Tuning a nanobody against a bacterial ABM domain protein

The target was a bacterial ABM domain-containing protein: MGWIEAVHLRAYSRLERDEAVSAFHQLTAPDHEKDLGGIELFRDIALDNDLCVCIHWRGEAPRRGKSNLGLQLAAAFSEFGQINYSVWTREGRVASKARSTHGKGAI

The starting design was a nanobody: QVQLVESGGGLVQAGGSLRLSCAASGFTGKPYGAYWYRQAPGKEREWVAAIYPVTDETEYADSVKGRFTISRDNAKNTVYLQMNSLKPEDTAVYYCYVFQRRAYWGQGTQVTVSA

In silico complex, binder last:
Amino acid sequence: MGWIEAVHLRAYSRLERDEAVSAFHQLTAPDHEKDLGGIELFRDIALDNDLCVCIHWRGEAPRRGKSNLGLQLAAAFSEFGQINYSVWTREGRVASKARSTHGKGAI
Amino acid sequence: QVQLVESGGGLVQAGGSLRLSCAASGFTGKPYGAYWYRQAPGKEREWVAAIYPVTDETEYADSVKGRFTISRDNAKNTVYLQMNSLKPEDTAVYYCYVFQRRAYWGQGTQVTVSA
């Protein structure tokens, strides 16, 4: 994954939070975006009305720093609450071994 | 609340032109992205063109680049697809898609290009 966009929404109410979740599931992923790695929705465990739409991109971030998709999603989701929109590129990585899930008897 | 109504489809000979319209109503006045998709009989729906909010940048599928132009008239809340140099393989139902508060799809308009 080359770079990430995070559209953080603090929804105005539980109703707006639920509508934002519904809107996310209606989203048609743009199949023409070859560098798009995926779009994910996260809910804050502690803050019931906080969501984050994470857009994962391959390659390098654009010079503008924000993609057209990210700008569209931020504009759309601003209907539901306050938006904080940030763009991230990898500064470093520490590799780790994935946990094995071999049969339950292995422990 | 947003309703999308496509129009402008029809029968045209190869090499001809058509202009599709997508009239949006119930709109909140905030910037929106708009897209055209098409679906030919027996095929999956495919993306054709996009015009993005904020930047007003446009993008096109390789199969239509140079022949089709997407545009938007914000005063009329209408999105257009100008289709020039039409080919029989452009025959499809064309759909308008807008994502503002939620996903909105039009009913589709048929474009038929005869040889």
């Amino acid at each position: 994954m080359g770079w990430i966009e995070a559209v953080h929404l603090r929804a105005y109410s539980r109703l707006e939070r639920d509508e934002a979740v519904s809107a996310f599931h209606q989203l048609t992923a743009p199949d023409h975006e070859k560098d798009l790695g995926g779009i994910e929705l996260f809910r804050d465990i502690a803050l019931d009305n906080d969501l984050c739409v994470c857009i994962h991109w391959r390659g390098e971030a654009p010079r503008r720093g924000k993609s057209n998709l990210g700008l569209q999603l931020a504009a759309a989701f601003s209907e539901f609450g306050q938006i904080n929109y940030s763009v991230w590129t990898r500064e470093g990585r520490v590799a780790s071994k994935a946990r094995s899930t071999h049969g339950k008897g292995a422990i | 609340q947003v309703q999308l109504v496509e129009s402008g489809g029809g029968l045209v000979q190869a090499g001809g032109s058509l202009r599709l319209s997508c009239a949006a109503s119930g709109f909140t006045g905030k910037p929106y992205g708009a897209y055209w998709y098409r679906q030919a009989p027996g095929k999956e729906r495919e993306w054709v063109a996009a015009i993005y909010p904020v930047t007003d940048e446009t993008e096109y599928a390789d199969s239509v680049k140079g022949r089709f132009t997407i545009s938007r008239d914000n005063a009329k809340n209408t999105v257009y697809l100008q289709m020039n140099s039409l080919k029989p393989e452009d025959t499809a139902v064309y759909y308008c898609y807008v994502f503002q508060r939620r996903a909105y799809w039009g009913q589709g308009t048929q474009v038929t290009v005869s040889a």

All structures and outcomes here were computed, and none of these nanobodies was made or assayed. Numbering runs sequentially along each chain, without an antibody scheme.

The starting design sat across target helices and neighboring loops. In CDR3, Phe99 lay against a hydrophobic patch, Arg101 formed a salt bridge with target Glu19, and Tyr97 hydrogen-bonded to the target backbone. CDR2 met a more polar region, where Tyr52, Thr55 and Glu57 between them engaged target His32, Glu33, Arg64 and Asn68. CDR1 reached target His32, Gln72 and Glu79. This design was the first lead.

Mutant 1. Glu59Thr removed a CDR2 carboxylate that sat near the like charge of target Glu33. The change was computed to be neutral and was not kept. Threonine only grazed target His32, and binder Thr28 lost its hydrogen bond to target Glu79. Any relief from repulsion may have been small or offset.

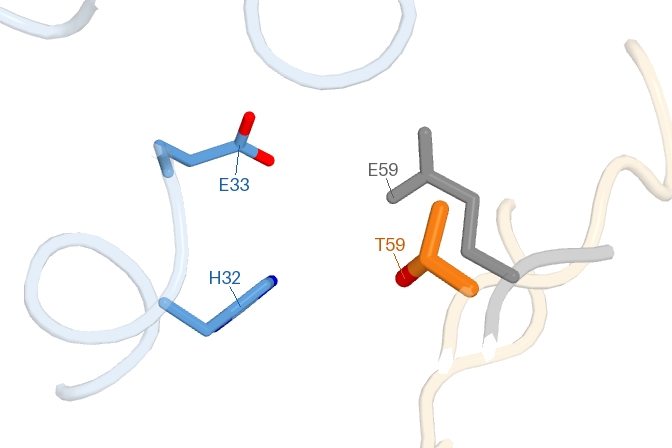
Glu59Thr near target His32 and Glu33, with the old side chain gray, the new one orange and target residues blue. These views use one predicted model apiece and draw its polar contacts as dashes; a bond that most other predictions lack is treated as absent in the text.

Mutant 2. Phe99Gly removed the CDR3 ring that rested against target Ala23, Leu27, Leu73, Ala76 and Phe77. It was computed to be strongly unfavorable, and the lead stood. The nanobody could no longer be placed reliably, suggesting that burying this hydrophobic patch anchored the complex.

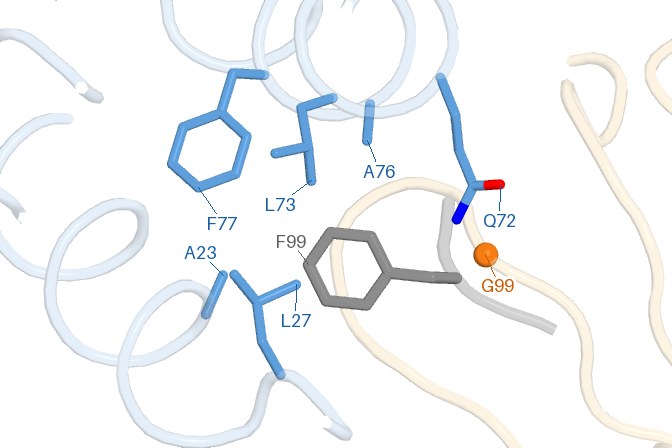
Phe99Gly with target Ala23, Leu27, Leu73, Ala76 and Phe77.

Mutant 3. Tyr97Gln + Arg102Lys altered two CDR3 residues that hydrogen-bonded to the target's Thr28 backbone and Gln26, respectively. The pair was computed to be unfavorable and was dropped. Glutamine made no lasting contact, while lysine lay against Gln26 without the bond. Both replacements could donate hydrogen bonds, so reach and geometry probably mattered.

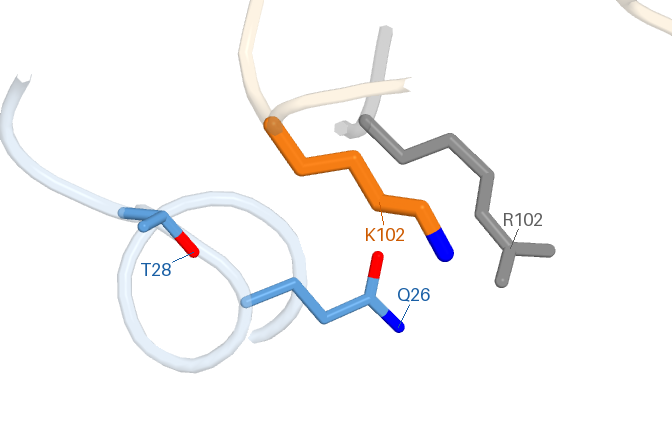
Arg102Lys near target Gln26 and Thr28, with the old binder overlaid on the new pose.

Mutant 4. Gln100Ser + Ala103Gly trimmed CDR3, where Gln100 skimmed target Ala76 and Glu79, and Ala103 met target Gln26 through packing and a backbone hydrogen bond. Computed to be favorable, this mutant became the current lead. Serine stayed peripheral, and glycine kept the bond. Binder Phe99 added contacts with target Gln26 and Gln72, while binder Tyr97 switched its bond from the backbone of target Thr28 to that of Gln26. Smaller residues may have let the loop settle differently, though neither change was tried alone.

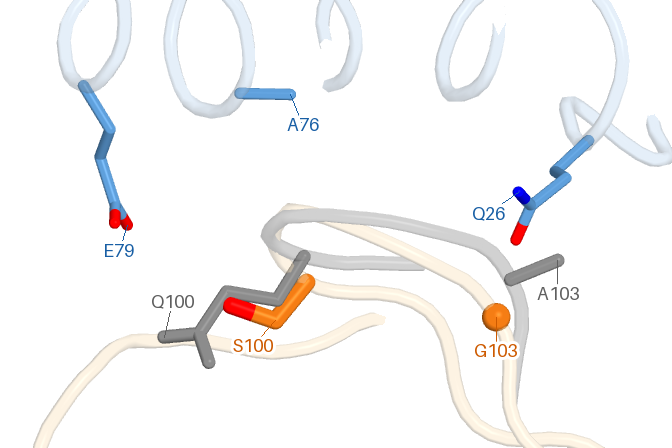
Gln100Ser + Ala103Gly with target Gln26, Ala76 and Glu79.

Mutant 5. Gly33Leu added a side chain at a CDR1 position that scarcely reached target Gln72. The change was computed to be favorable and was carried forward. Leucine packed against target Leu69 and Gln72, and neighboring binder Tyr32 gained contacts with target Ala75 and Ala76 and a hydrogen bond to Glu79. Filling unused space apparently outweighed the losses, which included the bond from binder Tyr35 to target Gln72.

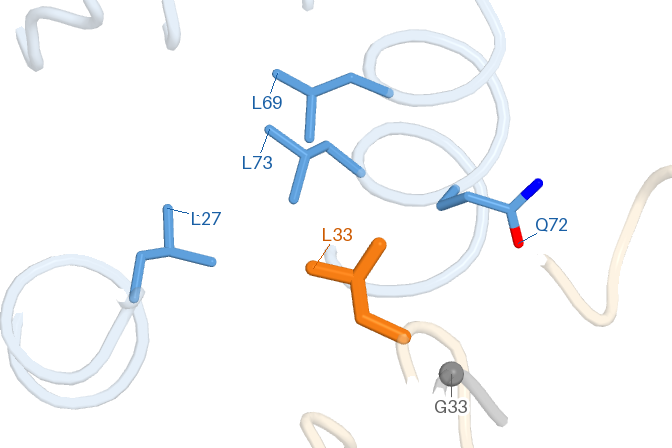
Gly33Leu with target Leu27, Leu69, Gln72 and Leu73.

Mutant 6. Pro53Leu + Arg102Gly replaced a CDR2 proline that brushed target Gln72 and a CDR3 arginine that lay against target Gln26. Together they were computed to be favorable, giving a new lead. The Leu53 backbone hydrogen-bonded to Gln72, Gly102 made little contact, and binder Phe99 gained packing with target Leu73, although binder Leu33 lost target Leu69. Either change could have helped by loosening its loop's backbone.

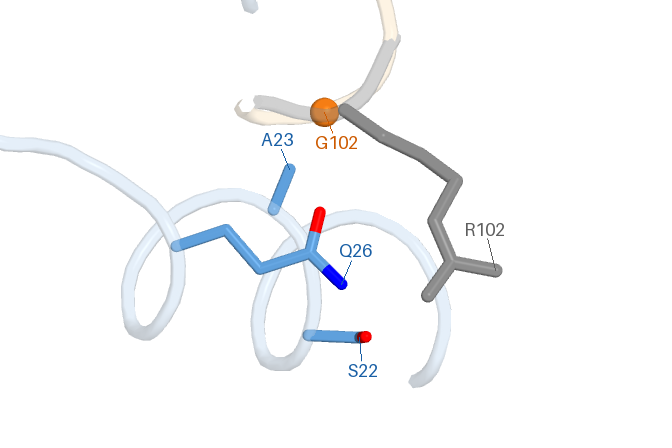
Arg102Gly with target Ser22, Ala23 and Gln26.

Mutant 7. Tyr35Leu exchanged a CDR1 ring lying against target Pro30 and His32 for a branched side chain. The effect was computed to be neutral, so tyrosine stayed. Leucine met target Thr28 instead, and binder Leu33 lost its packing with target Gln72. One set of contacts seemed to substitute for another.

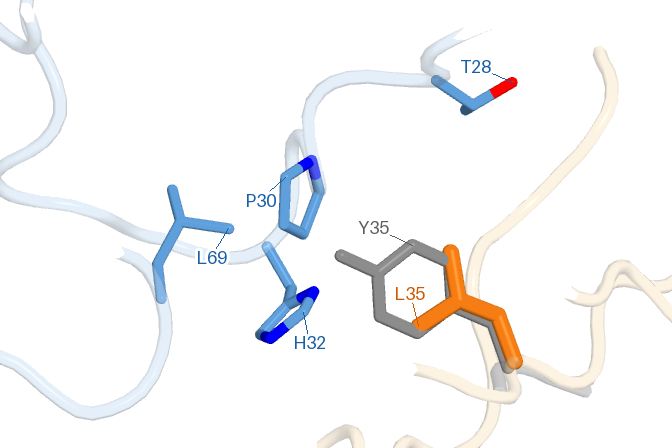
Tyr35Leu with target Thr28, Pro30, His32 and Leu69.

Mutant 8. Tyr52His + Thr55Asp altered CDR2, where Tyr52 hydrogen-bonded to target His32 and Glu33, and Thr55 to target Asn68 and Gln72. This mutant was computed to be strongly unfavorable and was discarded. Histidine still packed against Asn68 and Gln72, but all four bonds disappeared, along with the salt bridge from binder Glu57 to target Arg64. Histidine was probably too short, and aspartate may have repelled nearby Glu57.

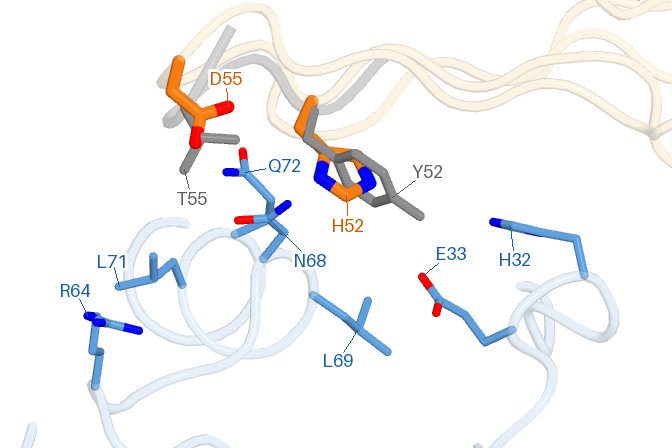
Tyr52His + Thr55Asp with target His32, Glu33, Arg64, Asn68 and Gln72.

Mutant 9. Thr55Arg + Gly102Leu enlarged two binder residues. Thr55 bonded to target Asn68 and Gln72 and touched Leu71, while Gly102 skimmed target Ala23 and Gln26. The combination was computed to be strongly unfavorable, leaving the lead unchanged. Leucine packed against Gln26. Arginine kept the Leu71 contact but lost both hydrogen bonds and brought positive charge near target Arg64, a plausible cause that the pairing could not establish.

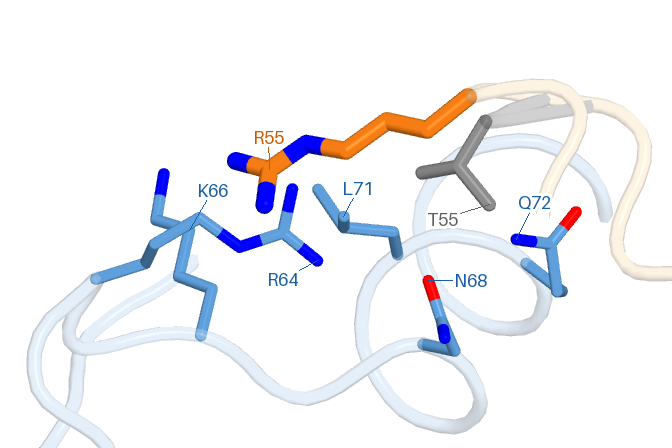
Thr55Arg with target Arg64, Lys66, Asn68, Leu71 and Gln72.

Mutant 10. Tyr32Gly removed the CDR1 side chain that covered target Ala75 and Ala76 and hydrogen-bonded to Glu79. It was computed to be unfavorable and was not adopted. Glycine retained only a glancing contact with target Gln72. The small alanines likely offered a shelf for the ring, with its hydroxyl in reach of the carboxylate.

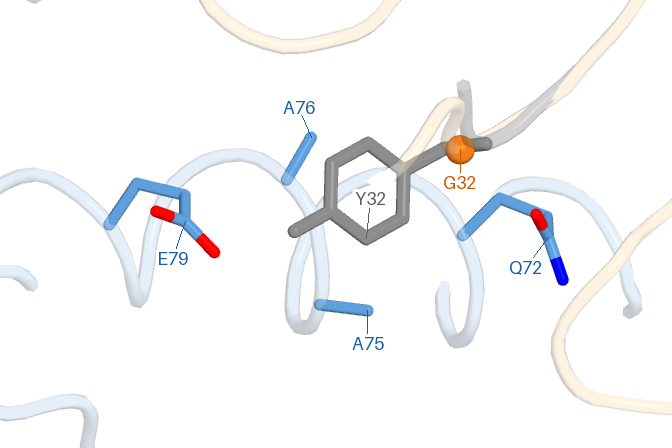
Tyr32Gly with target Gln72, Ala75, Ala76 and Glu79.

Mutant 11. Phe99Leu + Gly102Arg shrank the CDR3 residue on the hydrophobic patch and restored arginine where glycine grazed target Ala23 and Gln26. The result was computed to be unfavorable, and the current lead held. Arginine hydrogen-bonded to target Ser22 and Gln26, but leucine reached only Leu27 and Ala76 of the patch. The new bonds apparently did not repay the lost hydrophobic coverage.

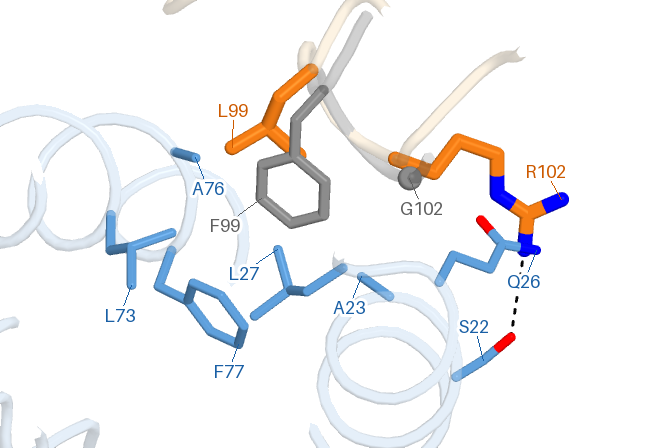
Phe99Leu + Gly102Arg with target Ser22, Ala23, Gln26, Leu27, Leu73, Ala76 and Phe77.

Mutant 12. Tyr52Ile + Glu57Tyr replaced the CDR2 tyrosine bonded to target His32 and Glu33 and the glutamate paired with target Arg64 and Asn68. Computed to be strongly unfavorable, the pair was set aside. Isoleucine packed only against target Gln72, and the new tyrosine hardly reached Asn68. Binder Leu53, Val54 and Thr55 also lost hydrogen bonds, suggesting that the loop's polar contacts depended on one another.

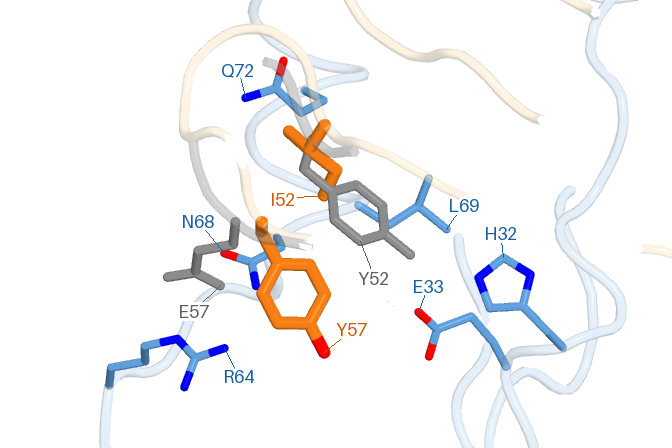
Tyr52Ile + Glu57Tyr with target His32, Glu33, Arg64, Asn68 and Gln72.

Mutant 13. Tyr32Leu + Tyr35His changed two CDR1 tyrosines, the first on target Ala75, Ala76 and Glu79, the second on target Pro30 and His32. They were computed to be strongly unfavorable together, and neither was kept. Leucine covered the alanines but lost Glu79, and histidine held only Pro30. The backbones of binder Leu53 and Val54 also lost their bonds to target Gln72, so the disturbance seemed to spread into CDR2.

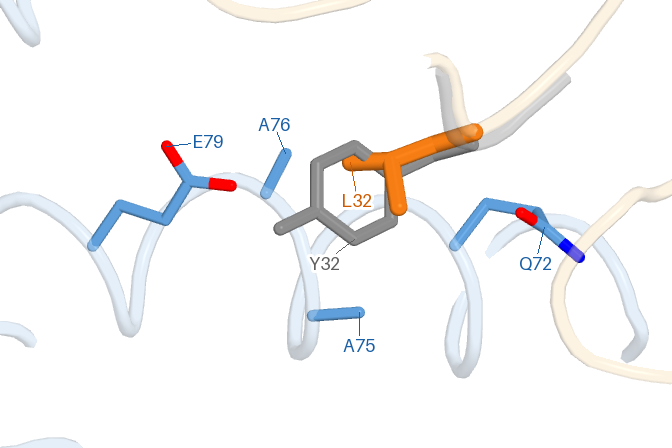
Tyr32Leu with target Gln72, Ala75, Ala76 and Glu79.

Mutant 14. Leu53Phe placed a ring at a CDR2 position whose backbone hydrogen-bonded to target Gln72. The change was computed to make little difference, and leucine remained. Phenylalanine preserved the bond and added no contacts, as might be expected where the main chain supplied the interaction.

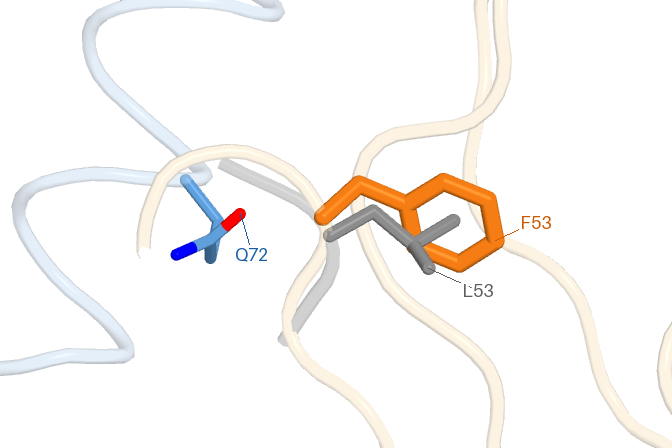
Leu53Phe with target Gln72.

Mutant 15. Tyr97His shortened a CDR3 residue that packed against target Leu27 and Thr28 and bonded to the backbone of target Gln26 and Thr28. This was computed to be unfavorable, so tyrosine was retained. Histidine kept only the Thr28 packing, probably because it could not span the distance to the target backbone.

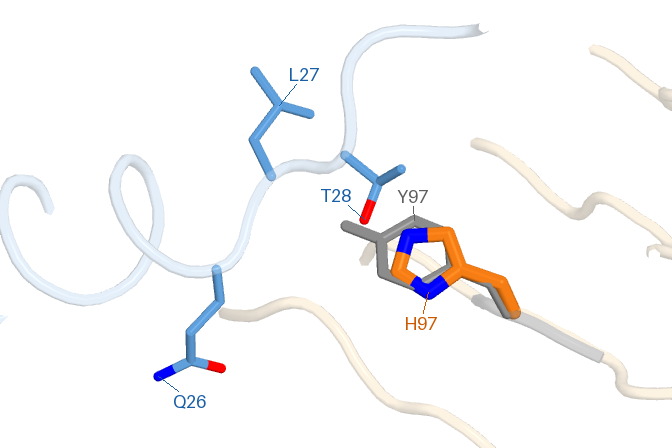
Tyr97His with target Gln26, Leu27 and Thr28.

Mutant 16. Glu57Leu + Gly102Glu removed the CDR2 carboxylate that engaged target Arg64 and Asn68, and added one where CDR3 brushed target Ala23 and Gln26. The mutant was computed to be strongly unfavorable and did not replace the lead. Leucine lost the salt bridge and hydrogen bond, while the new glutamate merely lay against Gln26, and binder Arg101 lost packing with target Glu79. Losing the charge pair was a likely cause, though position 57 was never changed alone.

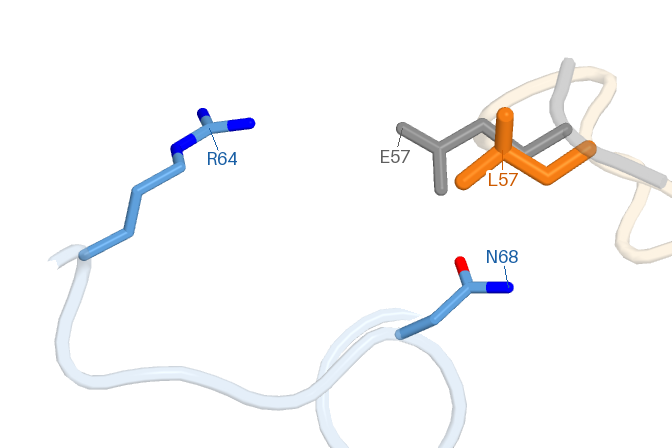
Glu57Leu with target Arg64 and Asn68.

The best design overall was mutant 6, carrying Gly33Leu + Pro53Leu + Gln100Ser + Arg102Gly + Ala103Gly. It was computed to be far more favorable than the start, with a confidently predicted interface.

Its sequence was: QVQLVESGGGLVQAGGSLRLSCAASGFTGKPYLAYWYRQAPGKEREWVAAIYLVTDETEYADSVKGRFTISRDNAKNTVYLQMNSLKPEDTAVYYCYVFSRGGYWGQGTQVTVSA

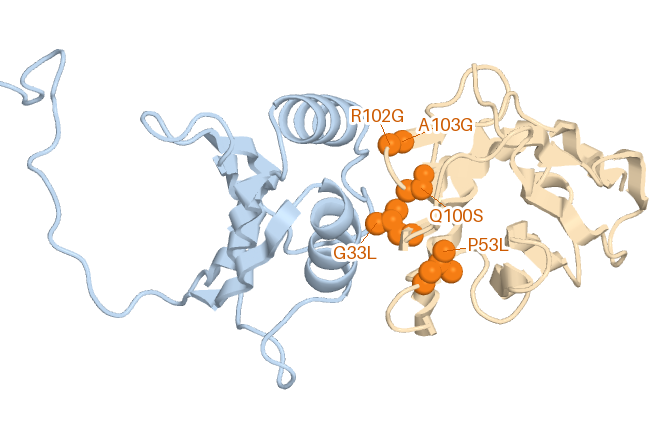
The final complex, with the target pale blue, the binder pale orange and side chains that differ from the start as orange spheres.

For this target, the predictions favored a large aromatic at binder position 99, covering the patch around target Leu27, Leu73 and Phe77. They favored tyrosines that both packed and hydrogen-bonded: at 97 against the target backbone, and at 32 over target Ala75, Ala76 and Glu79. Leucine was preferred to glycine at binder position 33, beside target Gln72. Binder Arg101 paired with target Glu19 and Glu79, but was never varied.

On the evidence of paired changes, the predictions also favored a polar CDR2 network of Tyr52, Thr55 and Glu57, with the acid facing target Arg64, and small residues at binder positions 100, 102 and 103. Position 53 accepted leucine or phenylalanine, while 35 tolerated leucine and 59 threonine. The changes to avoid were shrinking the rings at 32, 97 and 99, breaking the CDR2 network and, probably, placing positive charge beside target Arg64.